# Editing a nanobody against a VapC toxin, one design at a time

The target is a type II toxin-antitoxin system VapC family toxin from Candidatus Planktophila dulcis, and the binder is a nanobody, numbered sequentially along its chain.

Target sequence: MATIVLDTSVLIALLKSGDTHHQSAVKATSVRNEYLISAVTLGEALISAFRINEQSGRRRHQLIAKVVSQIVPIDEEIAIHAAQIRAEKNLSLADALISATSYKKKAQLWSCDRDLVKSHRSAVLI

Starting nanobody: QVQLQESGGGLVQAGGSLRLSCAASGSGGFFLLMGWYRQAPGKQREFVAISVIQKTDYAGSVKGRFTISRDNAKNTVYLQMNSLEPEDTAVYYCNVVQDDTDYWGQGTQVTVSA

A model of the two together, with the target as the first chain:
Amino acid sequence: MATIVLDTSVLIALLKSGDTHHQSAVKATSVRNEYLISAVTLGEALISAFRINEQSGRRRHQLIAKVVSQIVPIDEEIAIHAAQIRAEKNLSLADALISATSYKKKAQLWSCDRDLVKSHRSAVLI
Amino acid sequence: QVQLQESGGGLVQAGGSLRLSCAASGSGGFFLLMGWYRQAPGKQREFVAISVIQKTDYAGSVKGRFTISRDNAKNTVYLQMNSLEPEDTAVYYCNVVQDDTDYWGQGTQVTVSA
């Protein structure tokens, strides 16, 4: 059993049946591991559901909470590390925060984004 | 359009067992959540069991007696009900979630006689 951080792309792929990476995400997450997400991933994953209405946003949050073992908050350590990562690499702030979260949790990072995978030391392309 | 068909309900004596099945059709995709709810006469629908990816959870009243399982290749969820009690008498409803949408079956009657 390993500790895995799912980035936003993998979480969305799992949640949306029409996502290009849906089947890969489902297969990868069928293995018994500890699955974590950053709080920034939670926020990103909820935007489209809240755009539908409040109930859809609340429902997706409930589903995500059942999927993952922990939603990791962004603390000062993660924020500072993300700033360092973003200063050195061409990553969005969200991706840098996710990467920093993965390092703090000593977790492998799973992503569908080739650029993030190439930028992160212990990452797997999904 | 997702359609759900429950089966396996019926009449059983207390202490007996039943296995419910729920097959989803009209979709080729994965269902993030598959689960079971039940509604006894005069009561509100209550949670029984869920399966989310590799995790399961149960209502306290059924823990140790009921087991949920799923076959994703067939888009089918099962509920093995052992050590049945008269208080388990209810219409059992299958629930699945795909793309933030809940789908419900028509229900299957389970009756447990003393």

Nothing here has been tested at the bench: the structures, the contacts and the outcomes are all computed, and whether any of these designs really binds is unknown.

## 1. F30Y/Q98Y

What happens if F30 in CDR1 and Q98 in CDR3 both become tyrosine? The pair is predicted to be deleterious, so the starting design remains the baseline. F30 packs against the target's H22 and V26, while Y30 keeps only V26. Y98 still touches the target's S17 and adds a hydrogen bond to it, but the binder's I53 loses L14. One new polar contact may not repay the lost packing, and the pair doesn't show which swap is responsible.

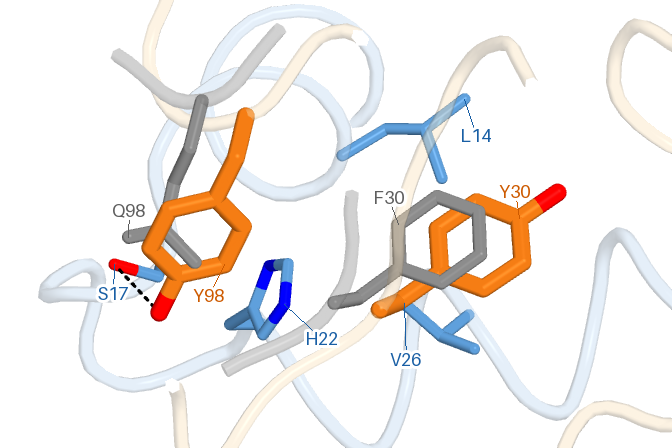
Close-up of F30Y/Q98Y, with the old side chains in gray, the new ones in orange and the target's L14, S17, H22 and V26 in blue. Dashes in these pictures mark polar contacts in a single prediction; a bond that most other predictions lack is treated as absent in the text.

## 2. F30I/L32F

Can CDR1 trade one greasy side chain for another, with isoleucine at 30 and phenylalanine at 32? By the score this design is inferior, and the baseline is unchanged. I30 reaches V26 but not H22. L32 sits on the target's L63 and V67; F32 keeps V67 and exchanges L63 for L15. Nearby, I53 loses both L14 and V67. All the side chains involved are hydrophobic, so shape and size probably matter here, not just greasiness.

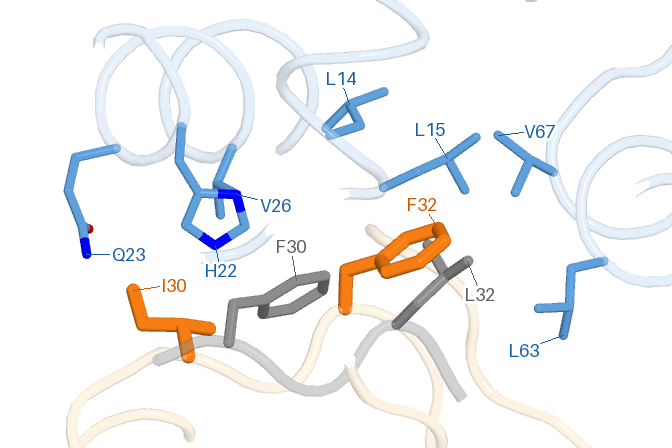
Close-up of F30I/L32F beside the target's L14, L15, H22, V26, L63 and V67.

## 3. D102E

Does an acid in CDR3 work as well with one more carbon in its side chain? D102E is predicted to be roughly neutral, and the baseline stays as it was. D102 forms a salt bridge with the target's R59, whereas E102 has no steady contact. K55 also loses its hydrogen bond to the backbone of V68, and V97 loses its packing on L63. The level result suggests that the R59 salt bridge contributes little to the predicted binding.

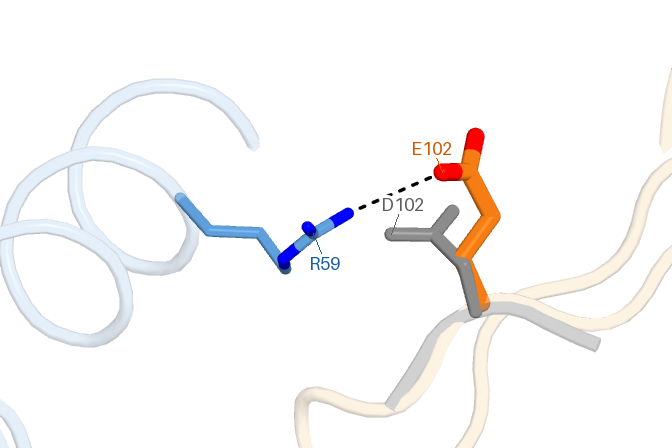
Close-up of D102E near the target's R59.

## 4. V52L/Q54M

Would larger or greasier side chains help CDR2, with leucine at 52 and methionine at 54? This design is computed to be unfavorable and is not carried forward. V52 packs on the target's K66 and V67, but L52 keeps only K66. Q54 lies on V31 and R32, while M54 turns to T29, Y35 and V67. Around them, F30 loses H22, I53 loses V67, and K55 loses its hydrogen bond to the backbone of V68. The bulkier pair may crowd its neighbors, though the two effects can't be separated.

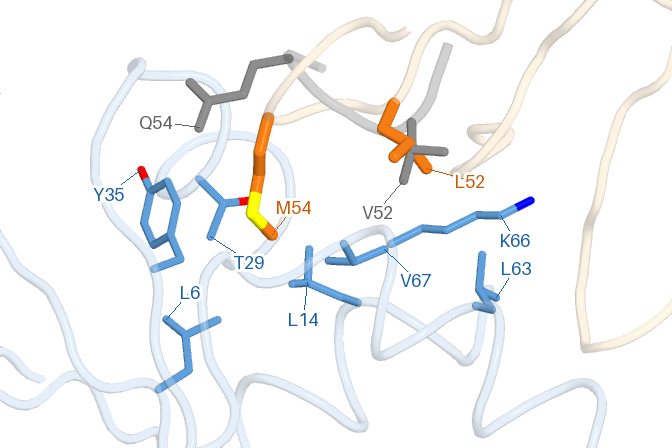
Close-up of V52L/Q54M around the target's L14, T29, Y35, L63, K66 and V67.

## 5. N95A

How much does N95, at the start of CDR3, matter if it is cut back to alanine? The swap is predicted to be about neutral, so the baseline holds. N95 makes only slight contact with the target's R59, and A95 makes no steady contact at all. With so little to lose, a level result is unsurprising.

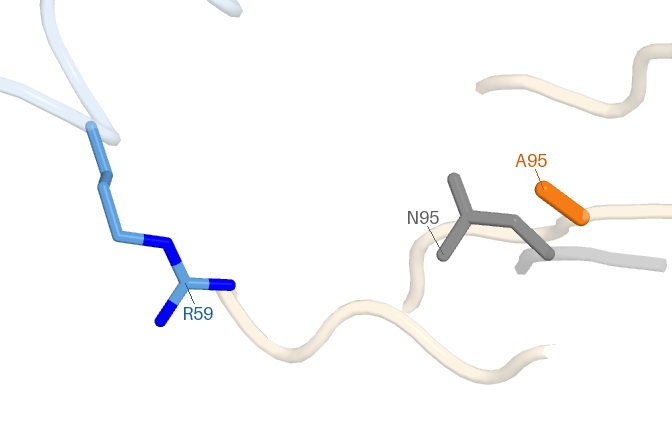
Close-up of N95A near the target's R59.

## 6. I53L/K55R

What if two CDR2 residues change but keep their character, I53 to leucine and K55 to arginine? This design is superior by the score and becomes the new baseline. I53 packs on the target's L14, T29 and V67; L53 keeps L14 and V67 and takes Y35 in place of T29. The side chain of K55 hydrogen-bonds to the backbone of K66 and V68, and that of R55 reaches the backbone of V67 as well. Arginine can form more hydrogen bonds than lysine, which may help, but the gain belongs to the pair. It comes despite lost packing by F30 on H22, V52 on K66 and Q98 on S17.

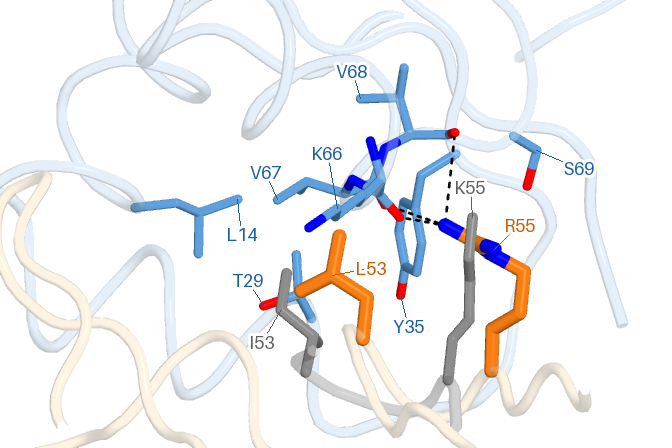
Close-up of I53L/K55R against the target's L14, T29, Y35, K66, V67, V68 and S69.

## 7. I50P/D102L

Can the new baseline take proline at 50 in CDR2 together with leucine at 102 in CDR3? The design is predicted to be strongly deleterious, and the baseline stands. I50 packs on the target's K66 and D102 pairs with R59; neither replacement makes a steady contact. L33 also moves from K66 to L63. Proline restricts the backbone, which may disturb the loop, while leucine has no charge to offer an arginine. The contacts don't say how the damage divides.

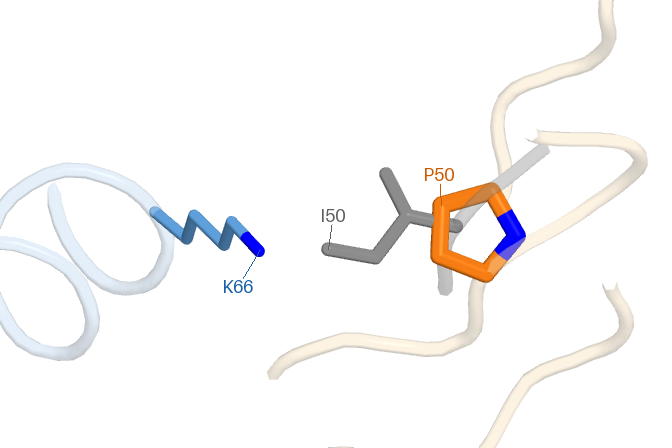
Close-up of I50P near the target's K66.

## 8. R55P/D102E

What if R55 becomes proline while D102 becomes glutamate? This too is computed to be highly unfavorable, and the baseline is kept. R55's side chain hydrogen-bonds to the backbone of K66, V67 and V68, but P55 merely grazes K66. E102 loses the salt bridge with R59. I50 and L33 come off K66 and Q54 comes off V31, although L32 and L33 now touch L63. Proline's side chain cannot hydrogen-bond, so R55P is the likelier culprit, especially as D102E alone is about neutral in the starting design.

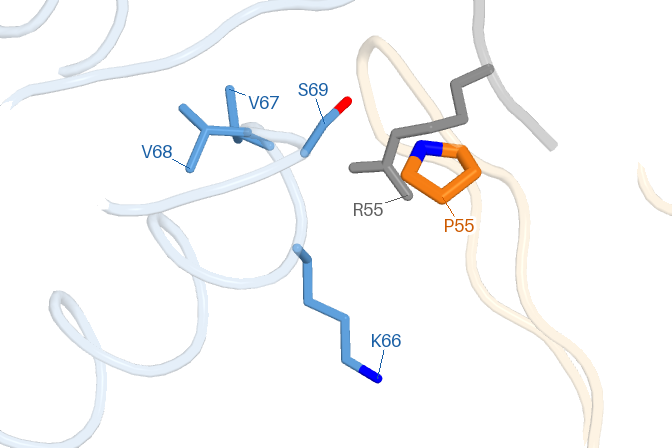
Close-up of R55P beside the target's K66, V67, V68 and S69.

## 9. Q54A/D100E

Does it pay to shorten Q54 to alanine in CDR2 while lengthening D100 to glutamate in CDR3? The design is predicted to be beneficial and becomes the baseline. Q54 packs on S30, V31 and R32, while A54 keeps only R32. D100 forms salt bridges with the target's K16 and R60. E100 keeps the one with R60, packs on L15 and L63, and gains a hydrogen bond from its own backbone to R59. The longer acid may combine charge pairing with packing, but the two swaps are not tested apart.

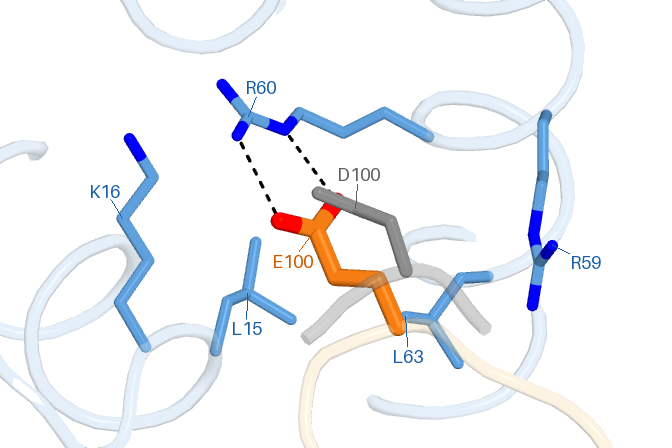
Close-up of D100E among the target's L15, K16, R59, R60 and L63.

## 10. F30E/L53S

Can two greasy contacts be made polar, with glutamate at 30 and serine at 53? By the score the answer is an inferior design, and the baseline does not move. F30 packs on H22 and V26, where E30 has only faint contact. L53 packs on L14, Y35 and V67, while S53 touches just T29. L32, V52 and A54 pick up contacts with L14, K66 and V31 respectively. Those seem not to replace the hydrophobic packing lost at the two swapped positions.

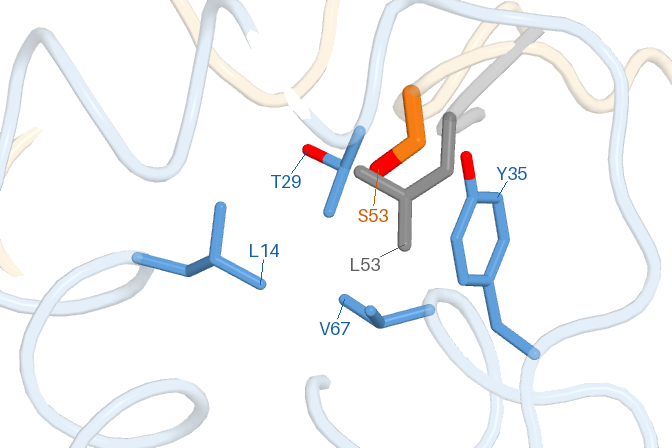
Close-up of L53S near the target's L14, T29, Y35 and V67.

## 11. F30Y

What does tyrosine do at position 30 when it is the only swap? F30Y is computed to be favorable here, and Y30 joins the baseline. Like F30, it packs on both H22 and V26, and the only listed change is the loss of E100's backbone hydrogen bond to R59. The contacts therefore don't explain the gain. They do show that the aromatic packing survives the added hydroxyl, unlike in the earlier pairing with Q98Y, where H22 is lost.

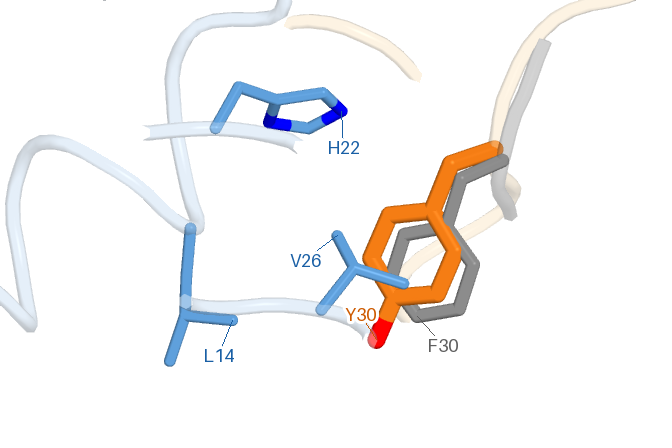
Close-up of F30Y against the target's L14, H22 and V26.

## 12. E100W

Could a large aromatic side chain serve better than the acid at position 100? E100W is predicted to be deleterious, so E100 stays. E100 packs on L15 and L63 and forms a salt bridge with R60. W100 packs on I12, L15, R60 and I64, and its backbone hydrogen-bonds to that of L15. L32 also gains L14 and L15. Even with this broader packing the design loses ground, perhaps because the negative charge facing R60 is gone.

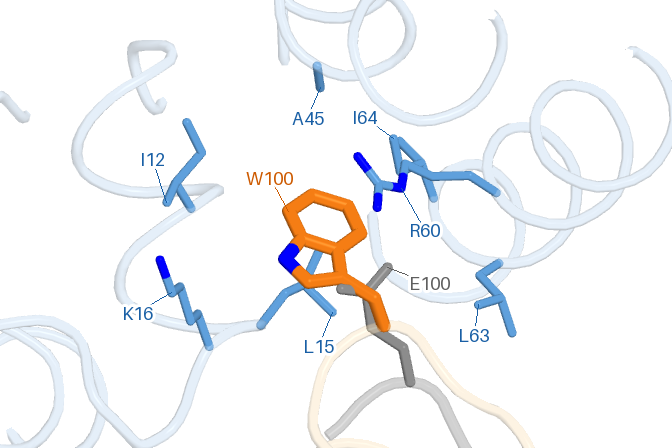
Close-up of E100W among the target's I12, L15, K16, R60, L63 and I64.

## 13. L32Y/V52Y

Is there room for two more tyrosines, at 32 in CDR1 and 52 in CDR2? This design is far inferior by the score, and the baseline is retained. Y32 widens its packing from V67 to L15, L63 and V67. V52 also packs on V67, but Y52 only skims K66. R55 loses its hydrogen bond to the backbone of V67, and E100 gives up L15 for R60. Two bulky rings may be too much for this patch, though neither is tested alone.

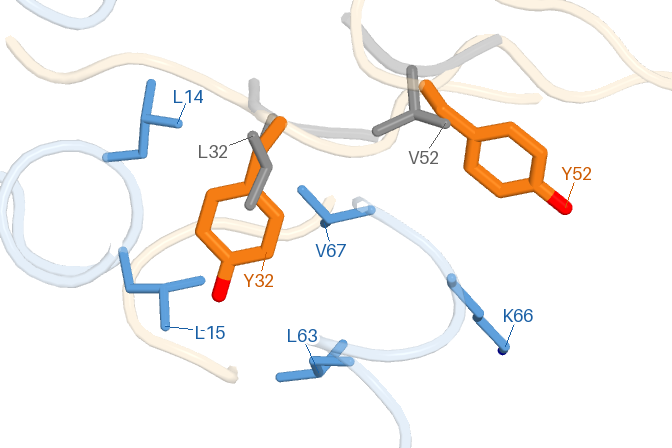
Close-up of L32Y/V52Y around the target's L14, L15, L63, K66 and V67.

## 14. L33F/D99G

What if L33 grows to phenylalanine while D99 in CDR3 shrinks to glycine? The pair is predicted to be severely deleterious and is dropped. F33 leaves K66 for L15, L63 and V67. D99 hydrogen-bonds to S17, to both its backbone and its side chain, while G99 has only weak contact with L15 and R60. Glycine has no side chain to make those bonds, which probably costs something, but F33's share is unknown.

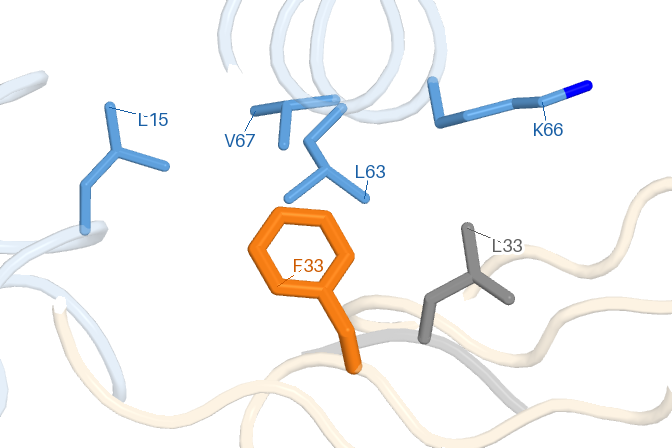
Close-up of L33F near the target's L15, L63, K66 and V67.

## 15. R55Q

Can a neutral side chain that still hydrogen-bonds stand in for R55? R55Q is computed to be unfavorable, and R55 remains. The arginine side chain bonds to the backbone of K66 and V67; the glutamine bonds instead to the backbone of N33. E100's backbone regains its hydrogen bond to R59, without rescuing the design. Glutamine is shorter and uncharged, which may be why it doesn't hold the K66 and V67 contacts.

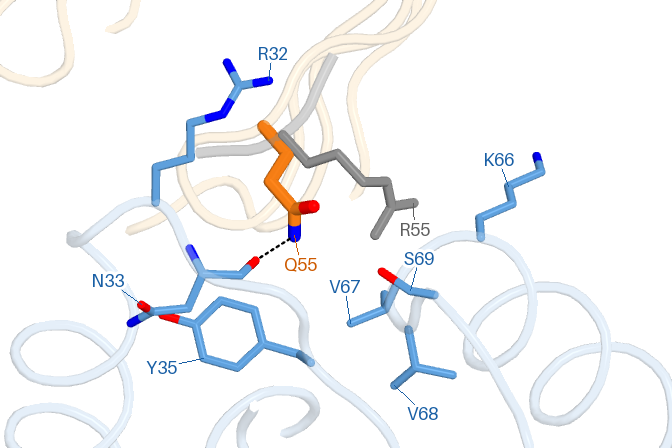
Close-up of R55Q beside the target's R32, N33, Y35, K66, V67 and V68.

## 16. L33A

How much of L33's side chain is needed? Trimming it to alanine is predicted to be deleterious, and L33 is kept. L33 packs on K66, while A33 has no steady contact. D102 gains a salt bridge with K66, yet the design still falls behind. The lost hydrophobic bulk is the likely reason.

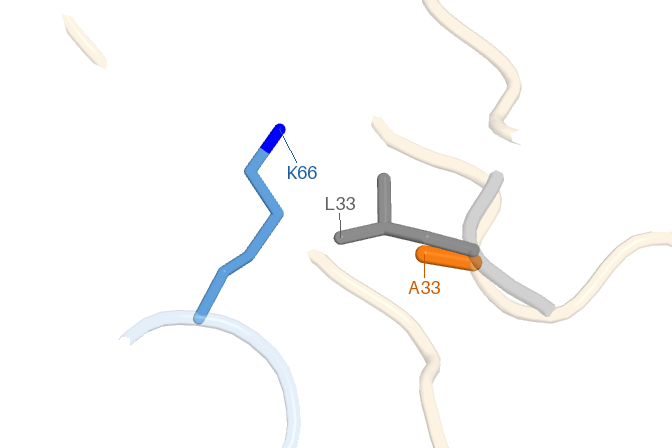
Close-up of L33A near the target's K66.

## The final design

The best design overall is the last baseline, which carries F30Y, I53L, Q54A, K55R and D100E. It is predicted to be far superior to the start.

Final nanobody: QVQLQESGGGLVQAGGSLRLSCAASGSGGYFLLMGWYRQAPGKQREFVAISVLARTDYAGSVKGRFTISRDNAKNTVYLQMNSLEPEDTAVYYCNVVQDETDYWGQGTQVTVSA

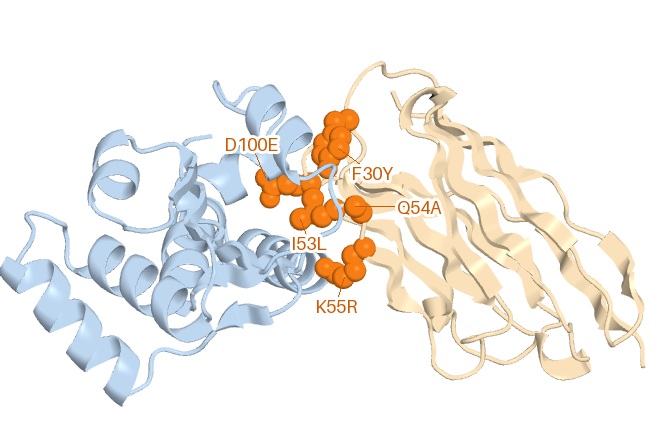
The whole final complex, with the target in pale blue, the binder in pale orange and the side chains that differ from the start as orange spheres.

## What this target wants from a binder

The predictions favor a hydrophobic core flanked by a few well-placed polar contacts. Position 30 wants an aromatic ring against H22 and V26, with tyrosine preferred in the later baseline; isoleucine and glutamate fare worse, each in a pair. Position 53 favors leucine, packed on L14, Y35 and V67. Leucine at 33 is worth keeping, since alanine alone costs ground. Leucine at 32 and valine at 52 are the safe choices at V67, as every larger replacement tried there sits in a losing pair.

Position 55 wants arginine, whose side chain reaches the backbone of K66 and V67; glutamine is worse on its own, and proline belongs to a much worse pair. Position 100 favors glutamate, which can pair with R60 and pack on L15 and L63, over tryptophan. D99, bonded to S17, is best left alone, though its one test is shared with L33F. The contacts that N95 and D102 make with R59 appear to matter little.

The things to avoid are proline in CDR2, polar side chains in the greasy patch, and extra bulk that costs an established contact.